The target is the ribonuclease VapC.

Target sequence: MRVILDTNVLLAALISPHGPPDMIYRAWRAARFELLTSAAQLDELRRVSRYPKLKTLLPAHRIGAMVNNMQRTIVLDVLPPLPEGVEANDPNDAFLLAMAMTGDADYLVTGDRRAGLLQRGHVGRTRIVTPAKFCAEAL

Starting nanobody, numbered sequentially along the chain: EVQLVESGGGLVQAGGSLRLSCVASGINLSNSLQAWYRQPPGNERDWVATIIDDVIVYADSVKGRFTVSRDNAKNTLYLQMNSLEPEDTATYYCWDLRKDIWGQGTLVTVSS

A model of the two together, with the target as the first chain:
């Protein structure tokens, strides 16, 4: 089972222990599924780790450990443009859809967003679900 | 142009309530992490609360008294402050992670 975690889900896992995002990250670390990431997602996480405003909430070493763990999984190097008929209004949504299609993901896990990825429900064979729904049906 | 604009600050008696707003333009708040910070007079800027998706985390000093919410249709972040104490006197700022920007701040003064 191949799973993509939205960057917000990854950050939420580090911020709030014992919630669905944290449970999913721990399930991945326990080899319950294969995580798909991209060079672009890893670079975003590295950039975030350098923000001093996050130091109290997200120490850089915790984000760094997450990135180190993630770069040992399936890393997509090149993300082609979205095919005709697949649209996103937000560059971050387009990025996640491109990862899902390129990596042939089973799941894309993302937070509750109005008029966004969750409302789409699917892209190709990839199901788009909340962290809570992913925990309930896939774990 | 990307901007965050805080409002709703003012003078309030101890035990009172205020609701702060942070209106965003040029960015979509729902795709990022936002935080409230406060800077008491003569002190450093302190973390108050963070919101990312449906996850909200509070500093211990405000937990149970302050509530963060976001209205995605209005692209606005809120801070509901209840049971205010003189120690809550500060300039309150909102911050957005993906753009790494602050608002101008809104002053809250809590009188004893």
């Amino acid at each position: 089972m191949r799973v993509i975690l939205d960057t917000n889900v990854l950050l939420a896992a580090l911020i709030s222990p014992h919630g669905p995002p944290d449970m999913i990250y721990r399930a991945w670390r326990a080899a319950r599924f294969e995580l798909l990431t991209s060079a672009a997602q890893l670079d975003e996480l590295r950039r975030v780790s350098r923000y001093p405003k996050l130091k109290t909430l997200l120490p850089a070493h915790r984000i760094g450990a997450m990135v180190n763990n993630m770069q040992r999984t399936i890393v997509l190097d090149v993300l082609p443009p979205l095919p005709e008929g697949v649209e996103a209004n937000d560059p971050n949504d387009a990025f996640l859809l491109a990862m899902a299609m390129t990596g042939d993901a089973d799941y894309l896990v993302t937070g509750d967003r109005r008029a966004g990825l969750l409302q789409r429900g699917h892209v190709g064979r990839t199901r788009i679900v909340t962290p809570a729904k992913f925990c309930a049906e896939a774990l | 142009e990307v901007q965050l604009v805080e409002s709703g600050g003012g003078l309030v008696q101890a035990g009172g309530s205020l609701r702060l707003s942070c209106v965003a333009s040029g960015i979509n708040l729902s795709n990022s992490l936002q935080a409230w910070y406060r800077q008491p007079p003569g002190n450093e800027r302190d973390w108050v609360a963070t919101i990312i998706d449906d996850v909200i985390v509070y500093a211990d000093s405000v937990k149970g008294r302050f509530t963060v919410s976001r209205d995605n249709a209005k692209n606005t972040l809120y801070l509901q402050m209840n049971s205010l104490e003189p120690e809550d006197t500060a300039t309150y700022y909102c911050w957005d992670l993906r753009k790494d920007i602050w608002g101008q701040g809104t002053l809250v003064t809590v009188s004893s």

Every structure and every change in binding here comes from prediction, not from measurement.

## Trial 1: Leu33

Let's begin in the binder's CDR1, where predicted affinity for the p.Leu33Lys variant goes down sharply. Leucine only grazes the target's Ile15 and Leu54, and with lysine the binder has no reliable placement at all. Those neighbors are hydrophobic, so burying a charge beside them is probably costly. We keep the starting design.

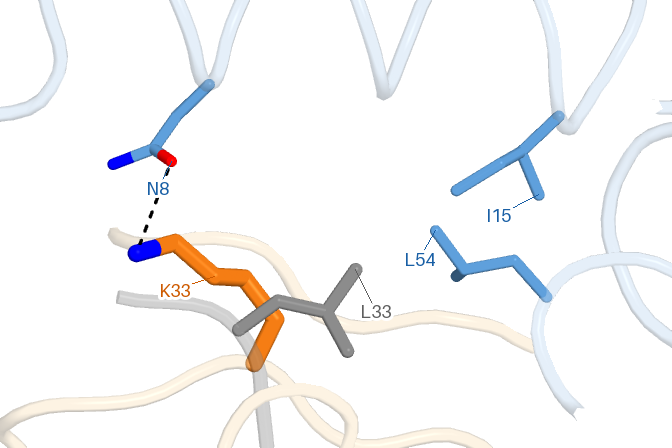
Here is p.Leu33Lys, with the old side chain in gray, the new one in orange, and the target's Asn8, Ile15 and Leu54 in blue. Throughout, dashed lines are the polar contacts of just the one model drawn; a bond that most other predictions lack is treated as absent in the text.

## Trial 2: Asp100

As far as predicted binding goes, p.Asp100Asn in CDR3 is neutral. Aspartate rests against the target's Tyr51 and forms a salt bridge with its Lys53. Asparagine, similar in shape but uncharged, keeps only the tyrosine contact, which suggests the salt bridge contributes little. Asp100 stays.

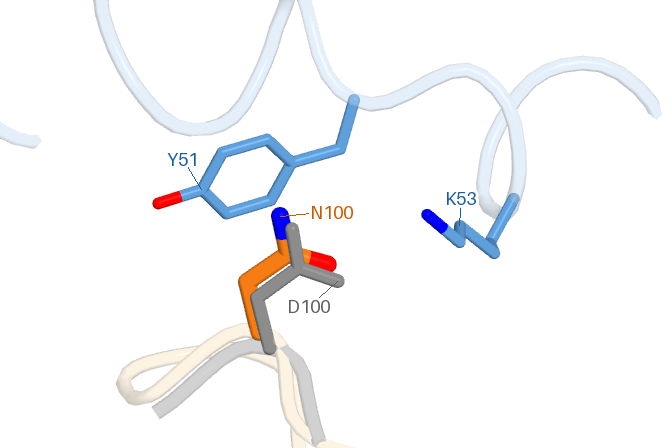
The p.Asp100Asn substitution is shown beside the target's Tyr51 and Lys53.

## Trial 3: Ser30

When introduced into CDR1, p.Ser30Ala has essentially no effect on predicted binding. Serine and alanine both just brush the target's Asn8 and Arg113, so the hydroxyl apparently has little to do. We leave the substitution aside.

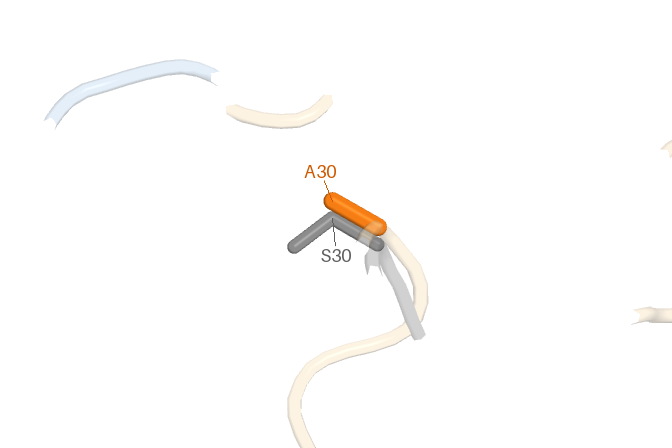
This is p.Ser30Ala, with no target residue near enough to be drawn.

## Trial 4: Ser30

With p.Ser30Tyr, the binder's modelled grip on the target tightens. Where serine had only glancing contacts, tyrosine lies against the target's Asp112 and Arg114, and a backbone hydrogen bond forms with its Asn8. The large ring likely reaches surface that neither serine nor alanine can. This becomes the running best.

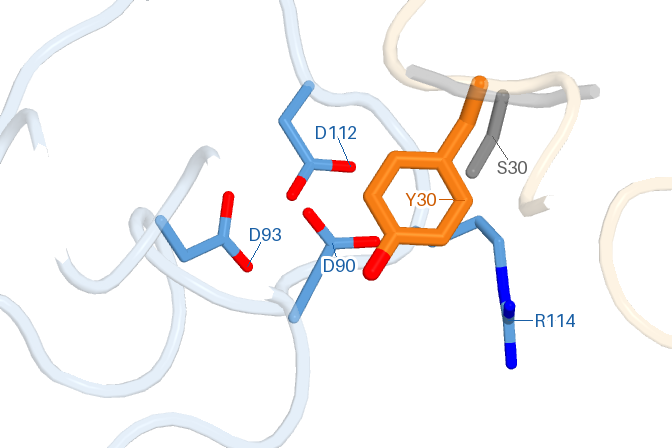
We see p.Ser30Tyr with the target's Asp90, Asp93, Asp112 and Arg114.

## Trial 5: Val57

The p.Val57Ala variant, in CDR2, is one to drop: it is predicted to bind worse. Valine nestles against the target's Ile15 and Leu57, which alanine hardly reaches. Taking away those methyl groups presumably leaves a gap in the hydrophobic packing.

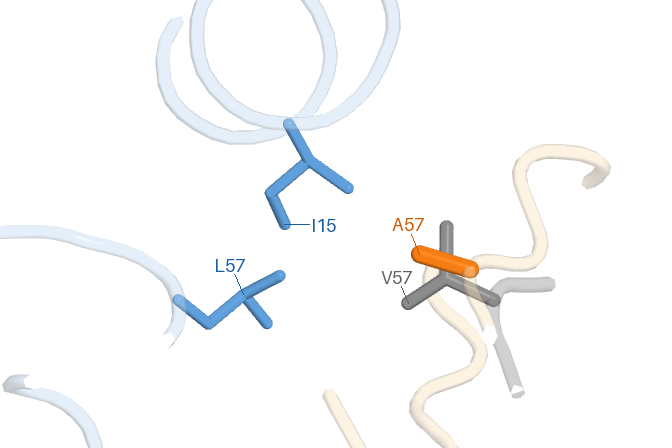
The p.Val57Ala substitution appears next to the target's Ile15 and Leu57.

## Trial 6: Asn31

It seems that p.Asn31Lys, placed in CDR1 of the running best, is unfavorable to predicted binding. Asparagine hydrogen-bonds to the target's Asp90 and touches its Asn92. Lysine lies against Asp90 and forms salt bridges with the target's Asp90, Asp93 and Asp112, which sounds attractive.

But look at what else goes. The binder's Asn28 loses its hydrogen bond to Asp90, its Arg98 loses one to Asn92, and its Asp100 comes off the target's Tyr51. The long side chain may disturb more than its charge repays, so we keep Asn31.

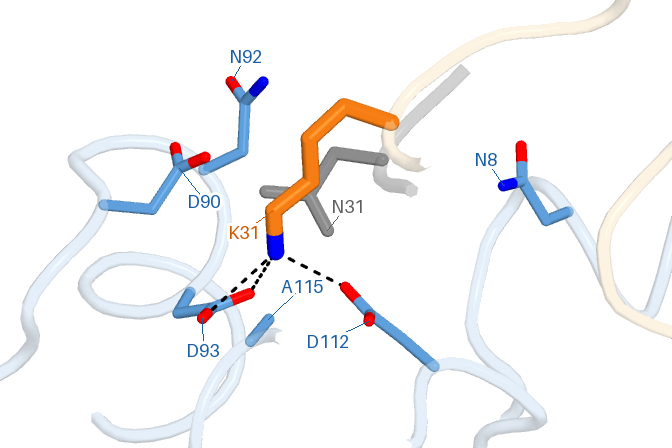
Here p.Asn31Lys is drawn among target residues including Asp90, Asn92, Asp93 and Asp112.

## Trial 7: Asp54

Predicted affinity for the p.Asp54Glu variant, in CDR2, stays about the same. Either acid forms a salt bridge with the target's Arg113. Glutamate gives up the close packing against that arginine, and the binder's framework Asn72 slips off the target's Arg114, but neither loss seems to matter much. Asp54 remains.

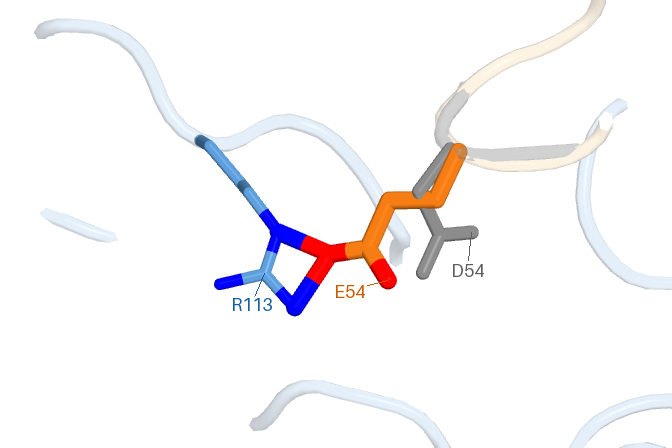
The p.Asp54Glu substitution is shown with the target's Arg113.

## Trial 8: Asp53

As far as predicted binding goes, p.Asp53Glu, next door in CDR2, is severely detrimental. Aspartate hydrogen-bonds to the target's Asn8 and fits against both Asn8 and Gly111. With glutamate, no dependable complex emerges. The charge is unchanged, so the extra methylene probably spoils a close fit. We keep aspartate.

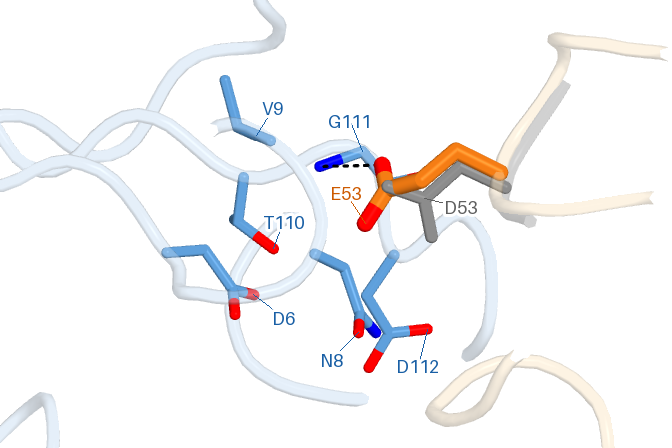
We see p.Asp53Glu amid target residues including Asp6, Asn8, Gly111 and Asp112.

## Trial 9: Ile52

When introduced into CDR2, p.Ile52Asn greatly impairs predicted binding. Isoleucine sits against Asn8, Leu11 and Ala12 on a target helix, whereas the asparagine variant finds no convincing position on the target. A polar amide likely gives up water here without gaining good partners in return. The running best is unchanged.

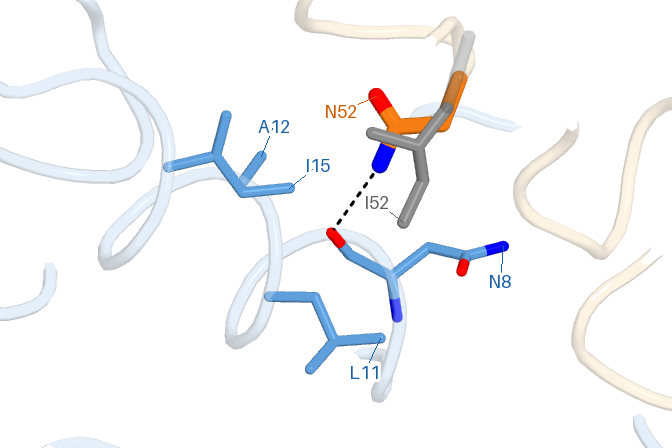
This is p.Ile52Asn facing the target's Asn8, Leu11, Ala12 and Ile15.

## Trial 10: Asp53

With p.Asp53Ser, the binder's modelled grip loosens drastically, and we discard the variant. Aspartate's contacts with the target's Asn8 and Gly111 give way to an uncertain placement of the whole binder. Serine is shorter and uncharged, while glutamate was longer and charged, so this site appears to need aspartate's particular reach and hydrogen-bonding geometry.

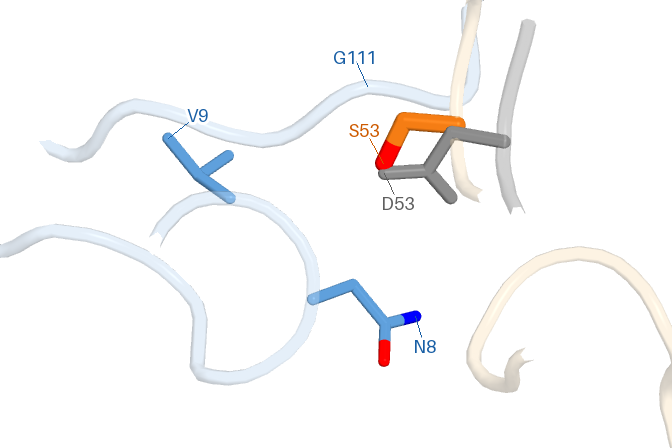
The p.Asp53Ser substitution appears with the target's Asn8, Val9 and Gly111.

## Trial 11: Arg98

The p.Arg98Glu variant, in CDR3, is predicted to bind worse, and we set it aside. Arginine forms a salt bridge with the target's Glu44 and a hydrogen bond with its Asn92. Glutamate has neither and merely skims the target's Arg47, while the binder's Asn28 loses its hydrogen bond to the target's Asp90. An acid is probably a poor match for a spot beside Glu44.

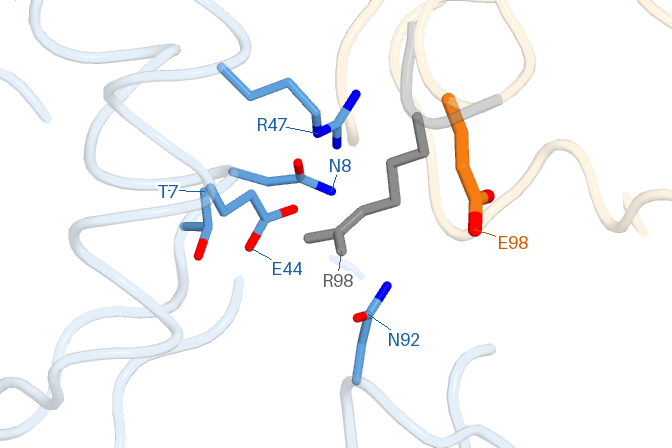
Here is p.Arg98Glu with target residues including Glu44, Arg47 and Asn92.

## Trial 12: Ile52

It seems that p.Ile52Val, placed in the running best, is favorable to predicted binding. Valine retains isoleucine's contacts with the target's Asn8 and Ala12 and trades Leu11 for Ile15. Around it, the binder's Leu33 now meets Leu11, its Val55 meets Ile15, and its Arg98 settles against the target's Glu44.

Unlike asparagine, valine keeps the position hydrophobic, and being slightly smaller than isoleucine, it may let its neighbors move in. We carry it forward alongside Tyr30.

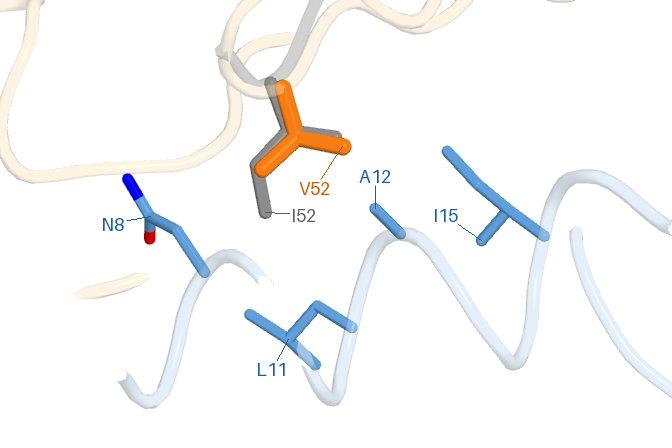
We see p.Ile52Val against the target's Asn8, Leu11, Ala12 and Ile15.

## Trial 13: Leu97

Predicted affinity for the p.Leu97Ile variant, in CDR3, goes up. Leucine contacts the target's Val48, Tyr51 and Leu54, yet isoleucine keeps only Tyr51, so the local contacts don't explain the gain.

Elsewhere, the binder's Ser32 gains a backbone hydrogen bond to the target's Asn8, and its Arg98 hydrogen-bonds to Asn8 and leans on Leu11. Meanwhile the binder's Val52, Asp53 and Val55 lose packing against Ile15, Asn8 and Ala12, respectively. Branching nearer the backbone may reseat the loop to overall advantage. Ile97 joins the running best.

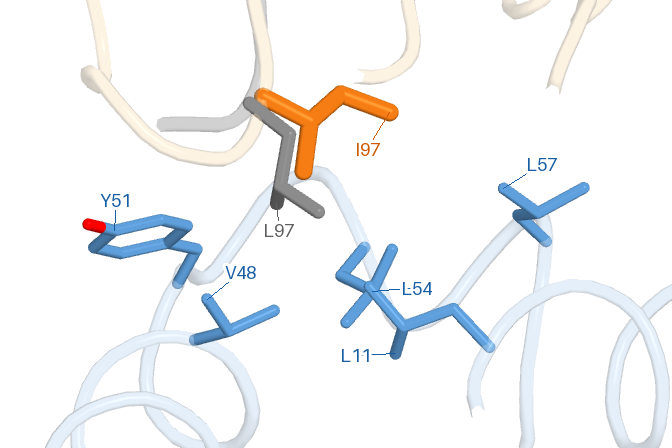
The p.Leu97Ile substitution is shown with target residues including Val48, Tyr51 and Leu54.

## Trial 14: Asp100

As far as predicted binding goes, p.Asp100Thr is highly detrimental. In this running best, aspartate simply rests on the target's Tyr51, but with threonine the complex cannot be modelled with any assurance. That modest contact hardly explains so large an effect. Asparagine was tolerated, though in an earlier design, so threonine's branched shape is a likelier cause than the lost charge. Asp100 stays.

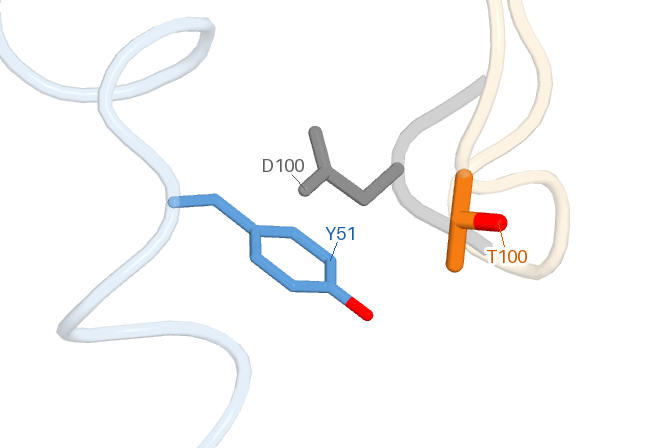
This is p.Asp100Thr beside the target's Tyr51.

## Trial 15: Asn28 and Asn31

When introduced together into CDR1, p.Asn28Gly and p.Asn31Met strongly impair predicted binding. Both asparagines hydrogen-bond to the target's Asp90, and Asn31 also lies against Asp90 and Asn92. Glycine makes no lasting contact, and methionine only brushes the target's Arg114.

The binder's Ser32 swaps its backbone hydrogen bond to the target's Asn8 for a side-chain one, and its Leu33 and Arg98 both leave the target's Leu11. Glycine's flexibility or methionine's bulk could unsettle the loop, but we can't separate their effects. Neither is kept.

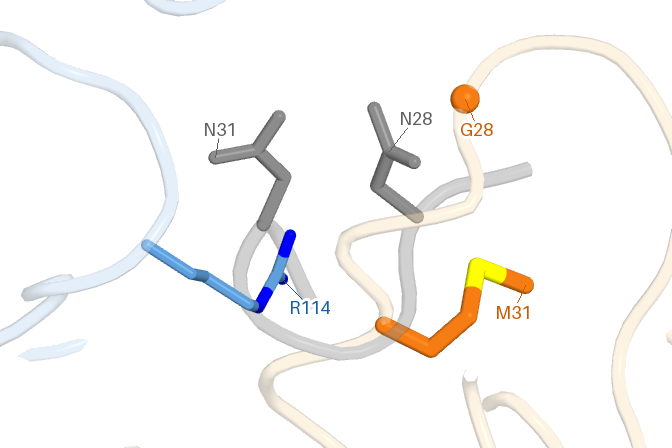
Here are p.Asn28Gly and p.Asn31Met near the target's Arg114, with the old binder laid onto the new pose.

## Trial 16: Asn31 and Leu33

With p.Asn31Asp and p.Leu33Met together, the binder's modelled grip tightens. Asp31 gives up asparagine's contacts with the target's Asp90 and Asn92 and puts a like charge near Asp90. Met33 keeps leucine's contact with the target's Leu11 and extends to Ile15.

The binder's Trp47, Val52 and Asp53 gain packing against the target's Thr56, Ile15 and Asn8, respectively, while its Asn28 and Arg98 lose their hydrogen bonds to Asp90 and Asn92. Better hydrophobic packing may outweigh the polar losses, but neither substitution is tested alone, so the credit belongs to the pair. We keep both.

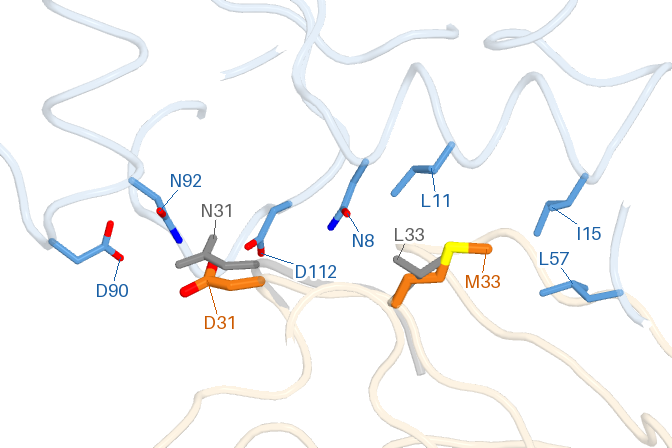
We see p.Asn31Asp and p.Leu33Met with target residues including Leu11, Ile15, Asp90 and Asn92.

## What the predictions favor

That brings us to the overall best, which carries p.Ser30Tyr, p.Asn31Asp, p.Leu33Met, p.Ile52Val and p.Leu97Ile. It is predicted to bind far better than the starting design, with a confidently modelled interface.

Final sequence: EVQLVESGGGLVQAGGSLRLSCVASGINLYDSMQAWYRQPPGNERDWVATIVDDVIVYADSVKGRFTVSRDNAKNTLYLQMNSLEPEDTATYYCWDIRKDIWGQGTLVTVSS

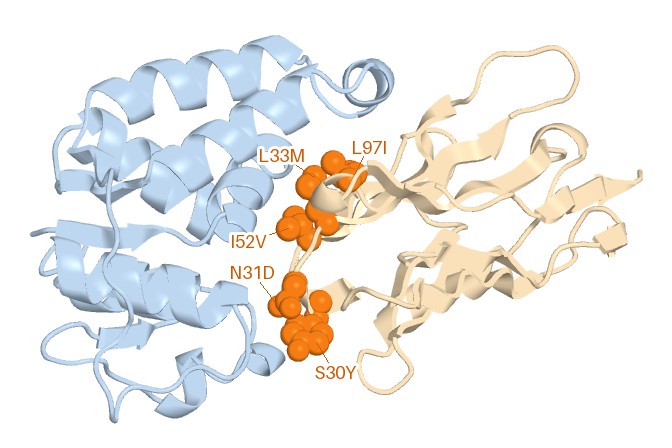
The whole final complex shows the target in pale blue, the binder in pale orange, and the side chains that differ from the start as orange spheres.

So what does VapC want? The predictions favor hydrophobic side chains over its Leu11, Ala12 and Ile15, supplied by the binder's Met33, Val52, Val55 and Val57. Around the target's Asn8, they favor hydrogen bonds from the binder's Ser32, Arg98 and especially Asp53, with Arg98 also pairing with the target's Glu44. They favor a large ring at binder position 30, against the target's Asp112 and Arg114.

At the target's Tyr51, the binder's Ile97 is preferred to leucine, and position 100 appears to accept aspartate or asparagine. The binder's Tyr37, Trp47, Trp95 and Trp102 cover the target's stretch from Tyr51 to Leu57 in the model, though no trial tests them.

In the binder, the predictions argue against lysine at 33, asparagine at 52, alanine at 57, a longer or shorter replacement for Asp53, an acid at 98 and threonine at 100. At 31 they seem to prefer a short polar side chain, although only lysine is tested alone, and its new salt bridges come with weaker predicted binding. Above all, they favor side chains that fit their own spot while letting their neighbors stay well seated.